# Side-chain swaps in a minibinder against a TonB C-terminal domain-containing protein

The target was a TonB C-terminal domain-containing protein from Spirosomataceae, and the sequence used may represent a single domain of it.

Target sequence: MKKILVFSLLLVSTMLYKAFSQGLATLNDPIIAASASNNIRYPIGAIRNSVYGRIYASFDIDSAGYVRNINVIYPIMNKKSMGILGFEHEIKTGLSKTPRLRNRNQGKYILPIAFVYNNIYYNSNDYPTNKLPKEYYSREYQILNEVQITARSDQHRSIRQYSNIPPPSRQIVDY

Starting minibinder, 67 residues: MIIVEYNGEEFEIEAKDFKDAIKKLAKKYLGKGAKYNFMPFQFGDKYELEIKDKDGNVYIFYLREKQ

The predicted pose of the binder on its target:
């Protein structure tokens, strides 16, 4: 009787500790969110092509607390086309600047990155509606809170380029 | 079945998914074994598919699933 009760309380405590620890891990990712928000830039190729959407990055946090193996979960376009838009380069570059995570949340993570586009030439503010279906990633990945990266359609245009207005806004297709 | 709009004309193609449709459209308009790049986007209720051949020619298709 007493041994069963103590074992049950220990099991409940362990489950509560895991849930609390997982919540702390999520709350303890402000460094990743800050690094992503500060260091990932809206790529010039996407701005020039009026491309917006949600891009998913996968990465590991190793036992020493470093971000490793940064990858973009590709939309259905080929690698050269993705390279022209520039999302992979900016995401990898930005996340690679993440400092060592002192809370050492070793594991596999997916970061949704919303690229929001204000196309002033068409009076639109394009927030991503695309969403990667969960069957496209392993259950071992923890999904982080989304970060938002914004740009305006005229952000990288001079006044002398006025005749070269961007096209109407277009959203990424994930699959 | 996928409904394709190209240059104001509509036609159907038999395709398993959009990747298959891309390959079939590239074969039809660029030729068997042609090298190309492609960018699919969502545009309203349709998918806009841009195919670019090795010479820089651009082909724009609008795709939707047949109901």
């Amino acid at each position: 009787m007493k041994k069963i009760l103590v074992f049950s309380l220990l099991l409940v405590s362990t489950m509560l500790y895991k849930a609390f620890s997982q919540g702390l891990a999520t709350l303890n990712d402000p460094i990743i969110a800050a690094s992503a928000s500060n260091n990932i830039r809206y790529p010039i190729g996407a701005i020039r092509n009026s491309v917006y959407g949600r891009i998913y990055a996968s990465f590991d946090i190793d036992s020493a607390g470093y971000v490793r193996n940064i990858n973009v979960i590709y939309p259905i376009m080929n690698k050269k086309s993705m390279g022209i838009l520039g999302f992979e380069h900016e995401i990898k570059t930005g996340l690679s600047k993440t400092p060592r995570l002192r809370n050492r949340n070793q594991g596999k993570y997916i970061l949704p990155i919303a690229f929001v586009y204000n196309n002033i030439y068409y009076n639109s503010n394009d927030y991503p509606t695309n969403k990667l279906p969960k069957e496209y990633y392993s259950r071992e990945y923890q999904i982080l809170n989304e970060v938002q990266i914004t740009a305006r359609s005229d952000q990288h245009r001079s006044i002398r380029q006025y005749s070269n207005i961007p096209p109407p806004s277009r959203q990424i297709v994930d699959y | 079945m996928i409904i394709v709009e190209y240059n104001g004309e509509e036609f159907e193609i038999e395709a398993k998914d959009f990747k298959d449709a891309i390959k079939k459209l590239a074969k039809k308009y660029l030729g068997k074994g042609a090298k190309y790049n492609f960018m699919p986007f969502q545009f309203g209720d349709k998918y806009e598919l841009e195919i670019k051949d090795k010479d820089g020619n651009v082909y724009i298709f609008y795709l939707r699933e047949k109901q």

The site consisted mainly of target loops, which contributed V51, the segment I76 to N78 and a stretch beginning at P168, together with helical residues including K80 and S81. The binder met this surface chiefly through positions 37 to 43 of strand 3, supported by strand 4 and helix 1. All structures and binding effects described here were predicted by computation and are not experimental findings. Each mutant carried one swap in the binder and was compared with the reference, meaning the best design at that point.

## The aromatic positions of strand 3

Swapping F to D at position 38 was predicted to reduce affinity relative to the starting design. F38 had rested against target I76, M77 and N78, with a hydrogen bond from its backbone to S81. The mutant could not be placed reliably, so its contacts were unknown, but a short, charged side chain was plausibly a poor substitute beside nonpolar groups.

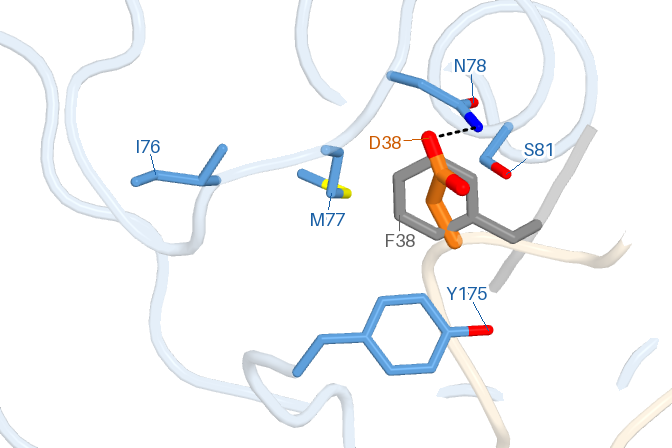
F to D at binder position 38, with the old side chain in gray, the new one in orange and target I76, M77, N78, S81 and Y175 in blue. Each close-up shows one of several predicted models, with close polar atoms joined by dashes; the description keeps to bonds found in a majority of the models.

Changing F to T at position 41 weakened predicted binding. The ring had lain against target V51, R170 and Q171, and no dependable binding arrangement emerged without it. Threonine may have been too small and polar to cover that surface.

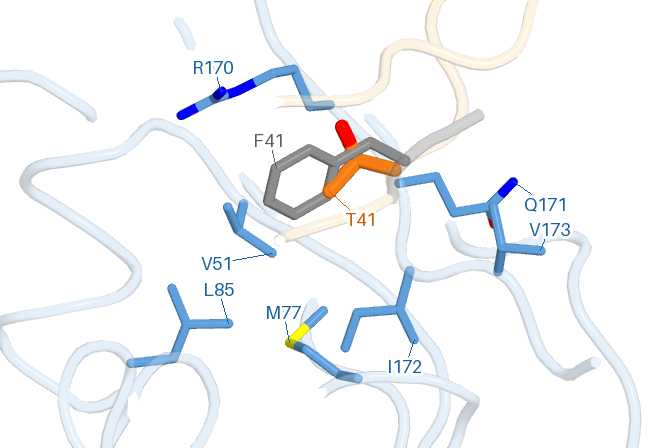
F to T at binder position 41, with target residues including V51, R170 and Q171.

The mutant with F to D at position 41 was also expected to bind less strongly. Its position on the target was uncertain. Although target R170 offered a positive charge nearby, any attraction probably failed to repay the cost of drawing a carboxylate out of water next to V51.

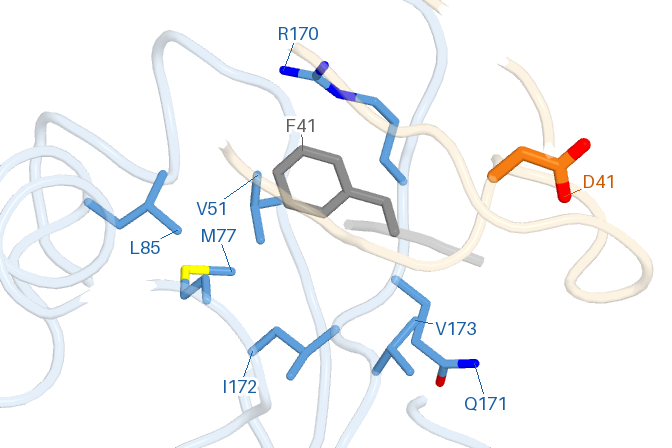
F to D at binder position 41, overlaid on the earlier design's pose, with target residues including V51 and R170.

A swap of F to Y at position 41 was predicted to lower affinity. Tyrosine kept the ring that had touched target V51, R170 and Q171, yet gave no trustworthy complex. The added hydroxyl may have lacked either room or a hydrogen-bonding partner.

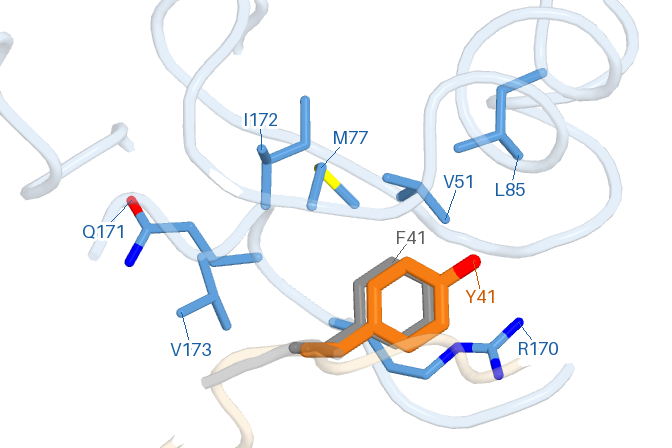
F to Y at binder position 41, with target residues including V51, L85 and R170.

Exchanging F for W at position 41 weakened computed binding. Again the mutant had no well-defined placement. The larger indole may have fitted poorly between target V51 and R170, which suggested that aromatic character alone was insufficient here.

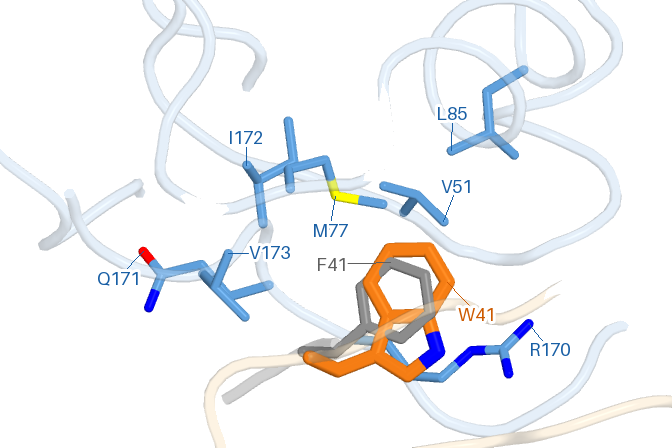
F to W at binder position 41, with target residues including V51, M77 and R170.

The mutant with F to H at position 38 was expected to bind less strongly. No reliable model showed whether histidine could take over the contacts with target I76, M77 and N78. Its smaller, more polar ring was presumably a poorer match for the isoleucine and methionine.

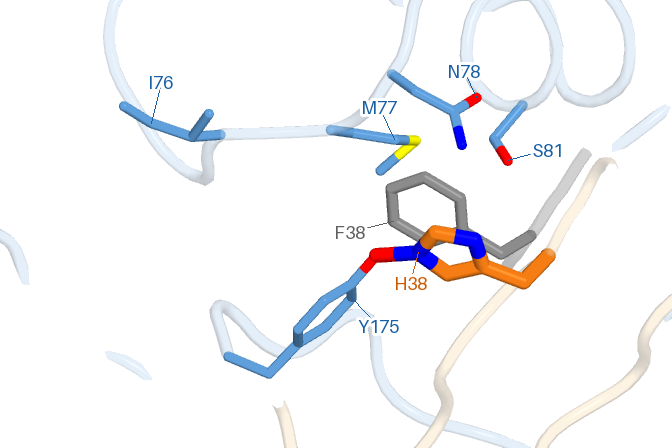
F to H at binder position 38, with target I76, M77, N78, S81 and Y175.

Swapping F to S at position 38 was predicted to reduce affinity. The binding geometry was unresolved, and serine offered little nonpolar surface to replace the ring against target I76 and M77. The starting design remained the reference.

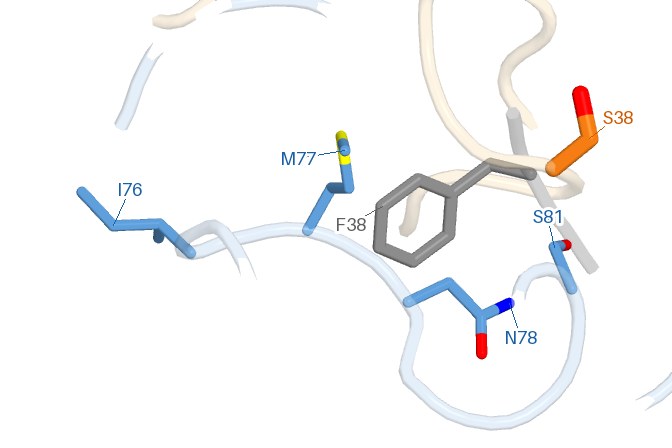
F to S at binder position 38, with target I76, M77, N78 and S81.

## The middle of strand 3 and the other strands

Changing E to W at position 48 left predicted binding essentially unchanged. On strand 4, the glutamate had formed a salt bridge with target R170, whereas tryptophan lay against the same arginine. One kind of contact may have compensated for the other, and the swap was not retained.

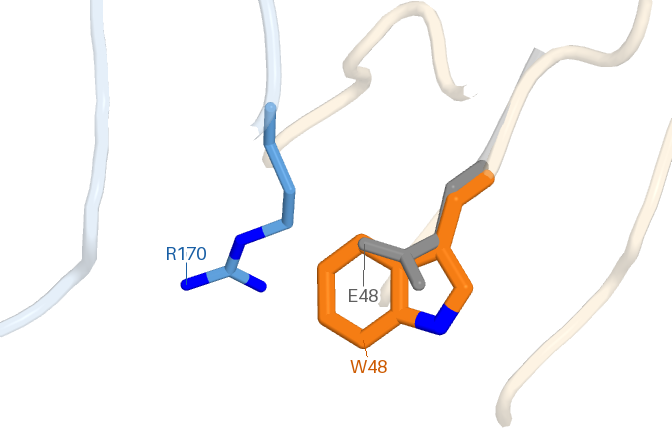
E to W at binder position 48, with target R170.

The mutant with P to L at position 40 was expected to bind far more strongly. In the middle of strand 3, proline had touched target I76 and M77. Leucine contacted I76 and V173 and formed a backbone-to-backbone hydrogen bond with I76. Binder F38 also gained main-chain hydrogen bonding to target N78, while K19 on binder helix 1 shifted from target I76 to Y175.

Proline has no amide hydrogen to donate and restricts the backbone, so its replacement probably let the strand pair with the target loop. That effect could not be separated from the packing of the new side chain. This mutant became the reference.

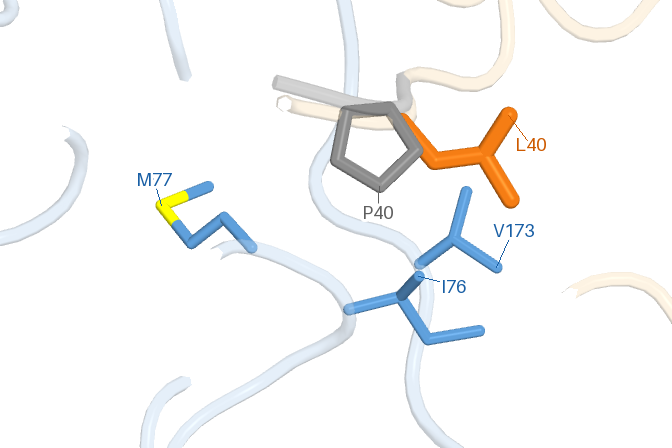
P to L at binder position 40, with target I76, M77 and V173.

A swap of I to T at position 60 was predicted to preserve affinity at about the level of the new reference. Neither residue made persistent contact with the target from this position on strand 5, consistent with the neutral result. I60 was kept.

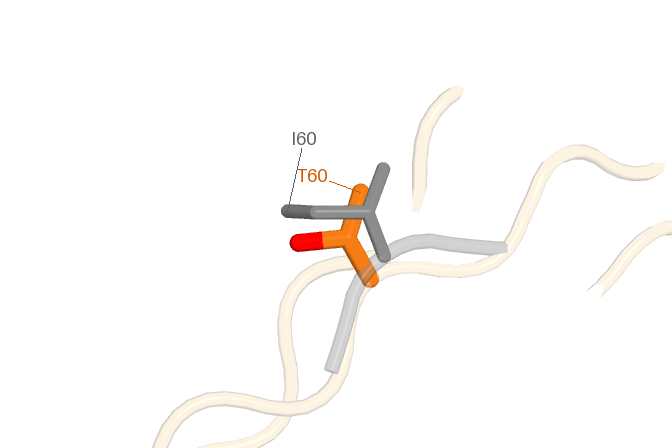
I to T at binder position 60, with no target residue near enough to be drawn.

## Strand 3 along the target loops and helix

Exchanging N for D at position 37 strengthened predicted binding. Asparagine had hydrogen-bonded to target N78 and rested against N78 and K80. Aspartate, nearly identical in shape, maintained these interactions and added a salt bridge with K80, the likely source of the gain. D37 was carried forward with L40.

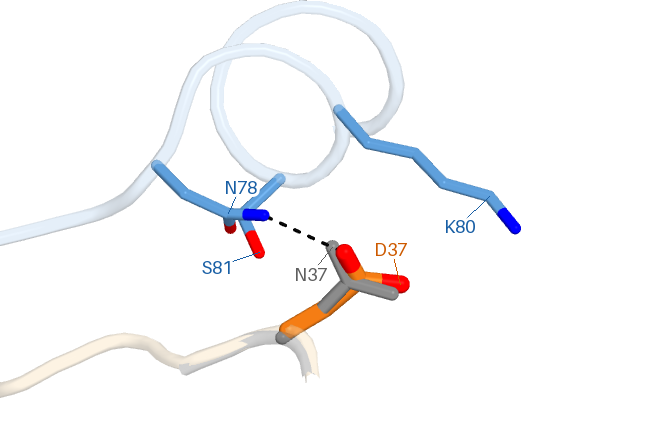
N to D at binder position 37, with target N78, K80 and S81.

The mutant with L to F at position 40 was expected to bind less strongly. Phenylalanine still touched target I76 and V173, but the main-chain hydrogen bond with I76 disappeared, as did that between the backbones of binder F38 and target N78. Binder F41 picked up a contact with target M77. The bulkier ring at position 40 may have pushed the paired backbones apart, and L40 stayed in the reference.

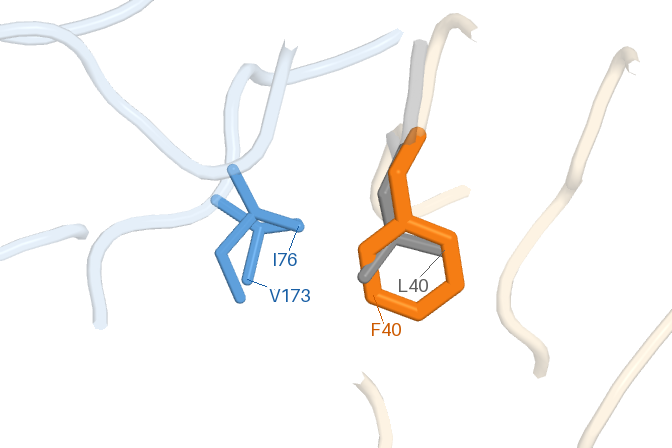
L to F at binder position 40, with target I76 and V173.

Swapping F to L at position 41 was predicted to enhance affinity. In the reference, F41 had reached target V51, L85, R170, Q171 and I172. Leucine touched only V51 and R170, and the salt bridge from binder E50 to target R170 was also lost. The contacts therefore did not explain the improvement, although a more compact nonpolar residue may have fitted with less strain. L41 joined D37 and L40 in the reference.

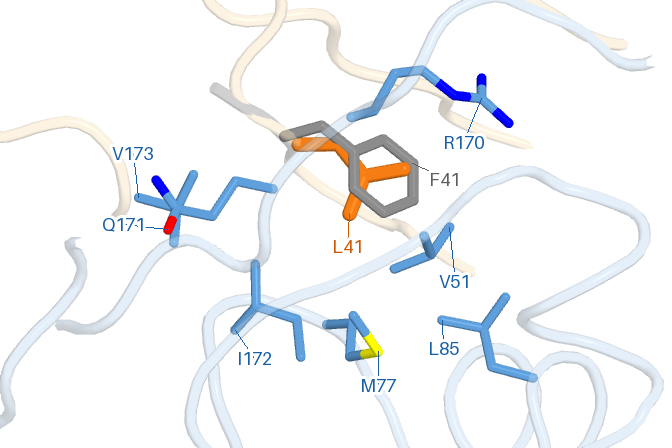
F to L at binder position 41, with target residues including V51, L85, R170, Q171 and I172.

Changing F to K at position 38 greatly weakened computed binding. Lysine kept the contact with target I76, and its backbone still hydrogen-bonded to N78 and S81. However, it lost the packing against M77 and N78 and the pairing with the N78 main chain, while binder L41 gained a contact with target I172. A flexible, charged chain probably could not seat the strand as the flat ring had, and F38 was retained.

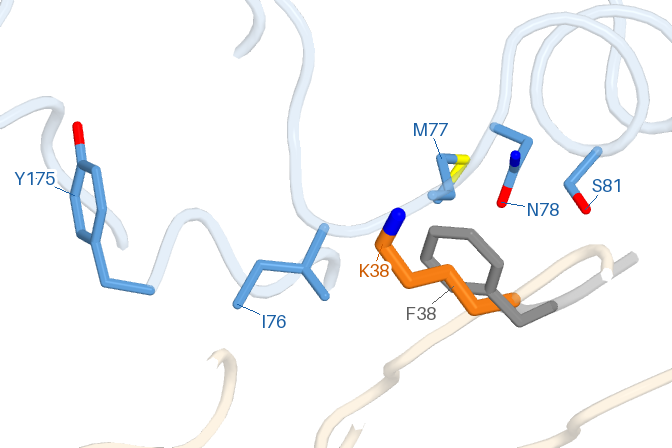
F to K at binder position 38, with target I76, M77, N78, S81 and Y175.

The mutant with D to L at position 37 was expected to bind less strongly. Leucine remained against target N78 and K80 but could form neither the hydrogen bond to the former nor the salt bridge to the latter. Packing alone appeared to be a poor substitute at this polar part of the site, and D37 was kept.

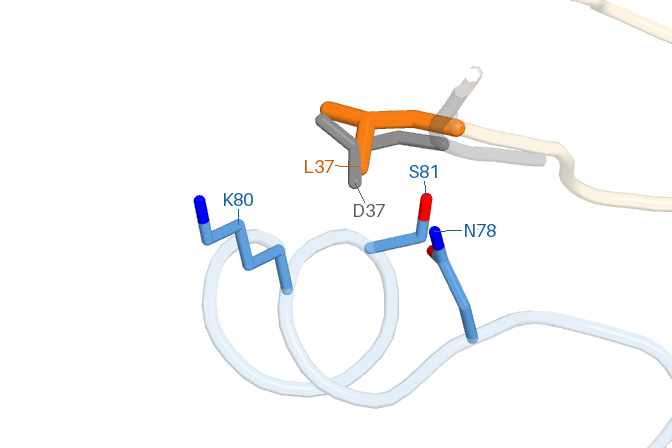
D to L at binder position 37, with target N78, K80 and S81.

## Strand 3 beside target R170 and Q171

A swap of Q to V at position 42 was predicted to leave affinity about the same. The side-chain hydrogen bond to target Q171 was lost, but the bond between their backbones persisted. Binder K19 also moved from target Y175 back to I76. The main chain thus seemed to matter more than the side chain at position 42, and the reference kept its glutamine.

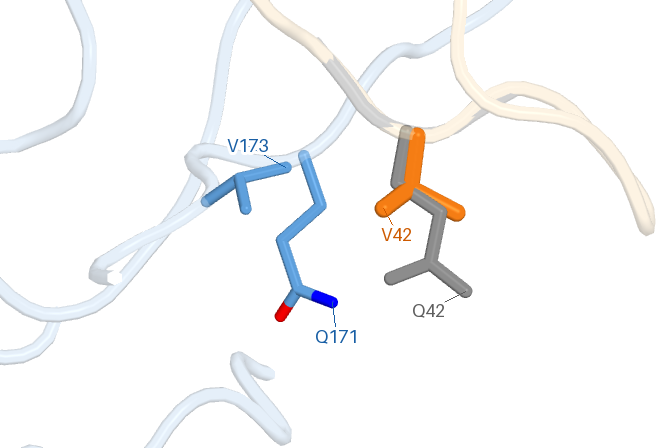
Q to V at binder position 42, with target Q171 and V173.

Exchanging L for M at position 41 weakened predicted binding. Both residues touched target V51 and R170, so the contacts gave no reason for the difference. The more flexible methionine may have cost more to hold in place, and the swap was not adopted.

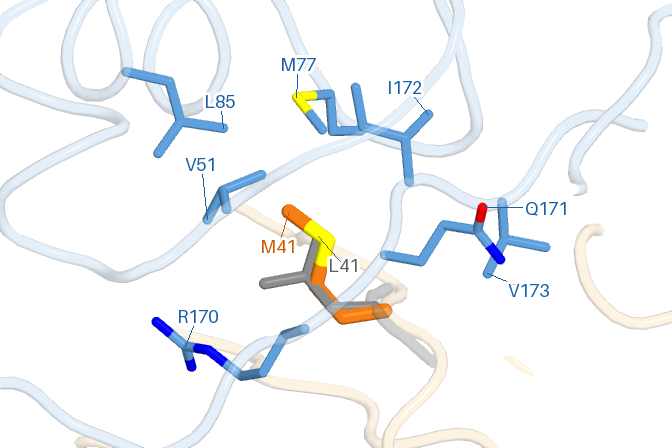
L to M at binder position 41, with target residues including V51 and R170.

## The interface as a whole

The best design combined N to D at position 37, P to L at position 40 and F to L at position 41. It was predicted to bind far more strongly than the starting design, and its interface was modelled with confidence.

Final sequence: MIIVEYNGEEFEIEAKDFKDAIKKLAKKYLGKGAKYDFMLLQFGDKYELEIKDKDGNVYIFYLREKQ

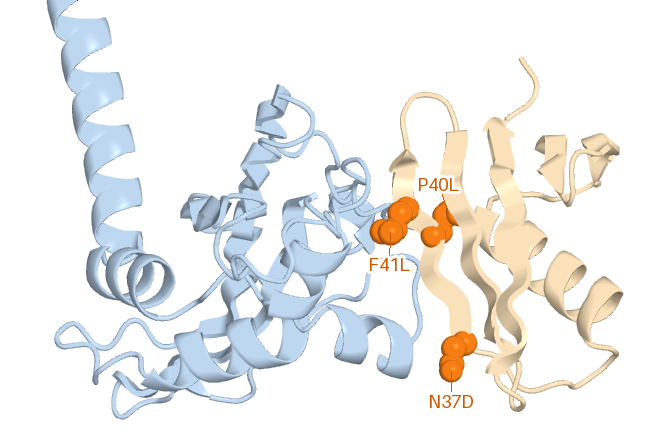
The final complex, with the target in pale blue, the binder in pale orange and the changed side chains D37, L40 and L41 as orange spheres.

The predictions favored a binder whose strand 3 paired with the target backbone, joining binder positions 38, 40 and 42 to target N78, I76 and Q171, respectively. The preferred side chains were an aspartate at position 37 facing target K80, a phenylalanine at 38 over target I76 and M77, a leucine at 40 against target I76 and V173, and a leucine at 41 beside target V51 and R170. Binder K19, M39, F43 and Y47 supplied further packing but were not varied, while positions 42, 48 and 60 each tolerated the one swap tried.

The predictions disfavored polar or charged replacements for binder F38, a nonpolar leucine at 37, and either proline or a bulky phenylalanine at 40. At position 41, small polar or acidic residues and larger aromatics fared worse than phenylalanine, and both phenylalanine and methionine fared worse than leucine. Overall, the models favored intact backbone pairing, nonpolar side chains of fitting size and shape along the strand, and a negative charge opposite target K80.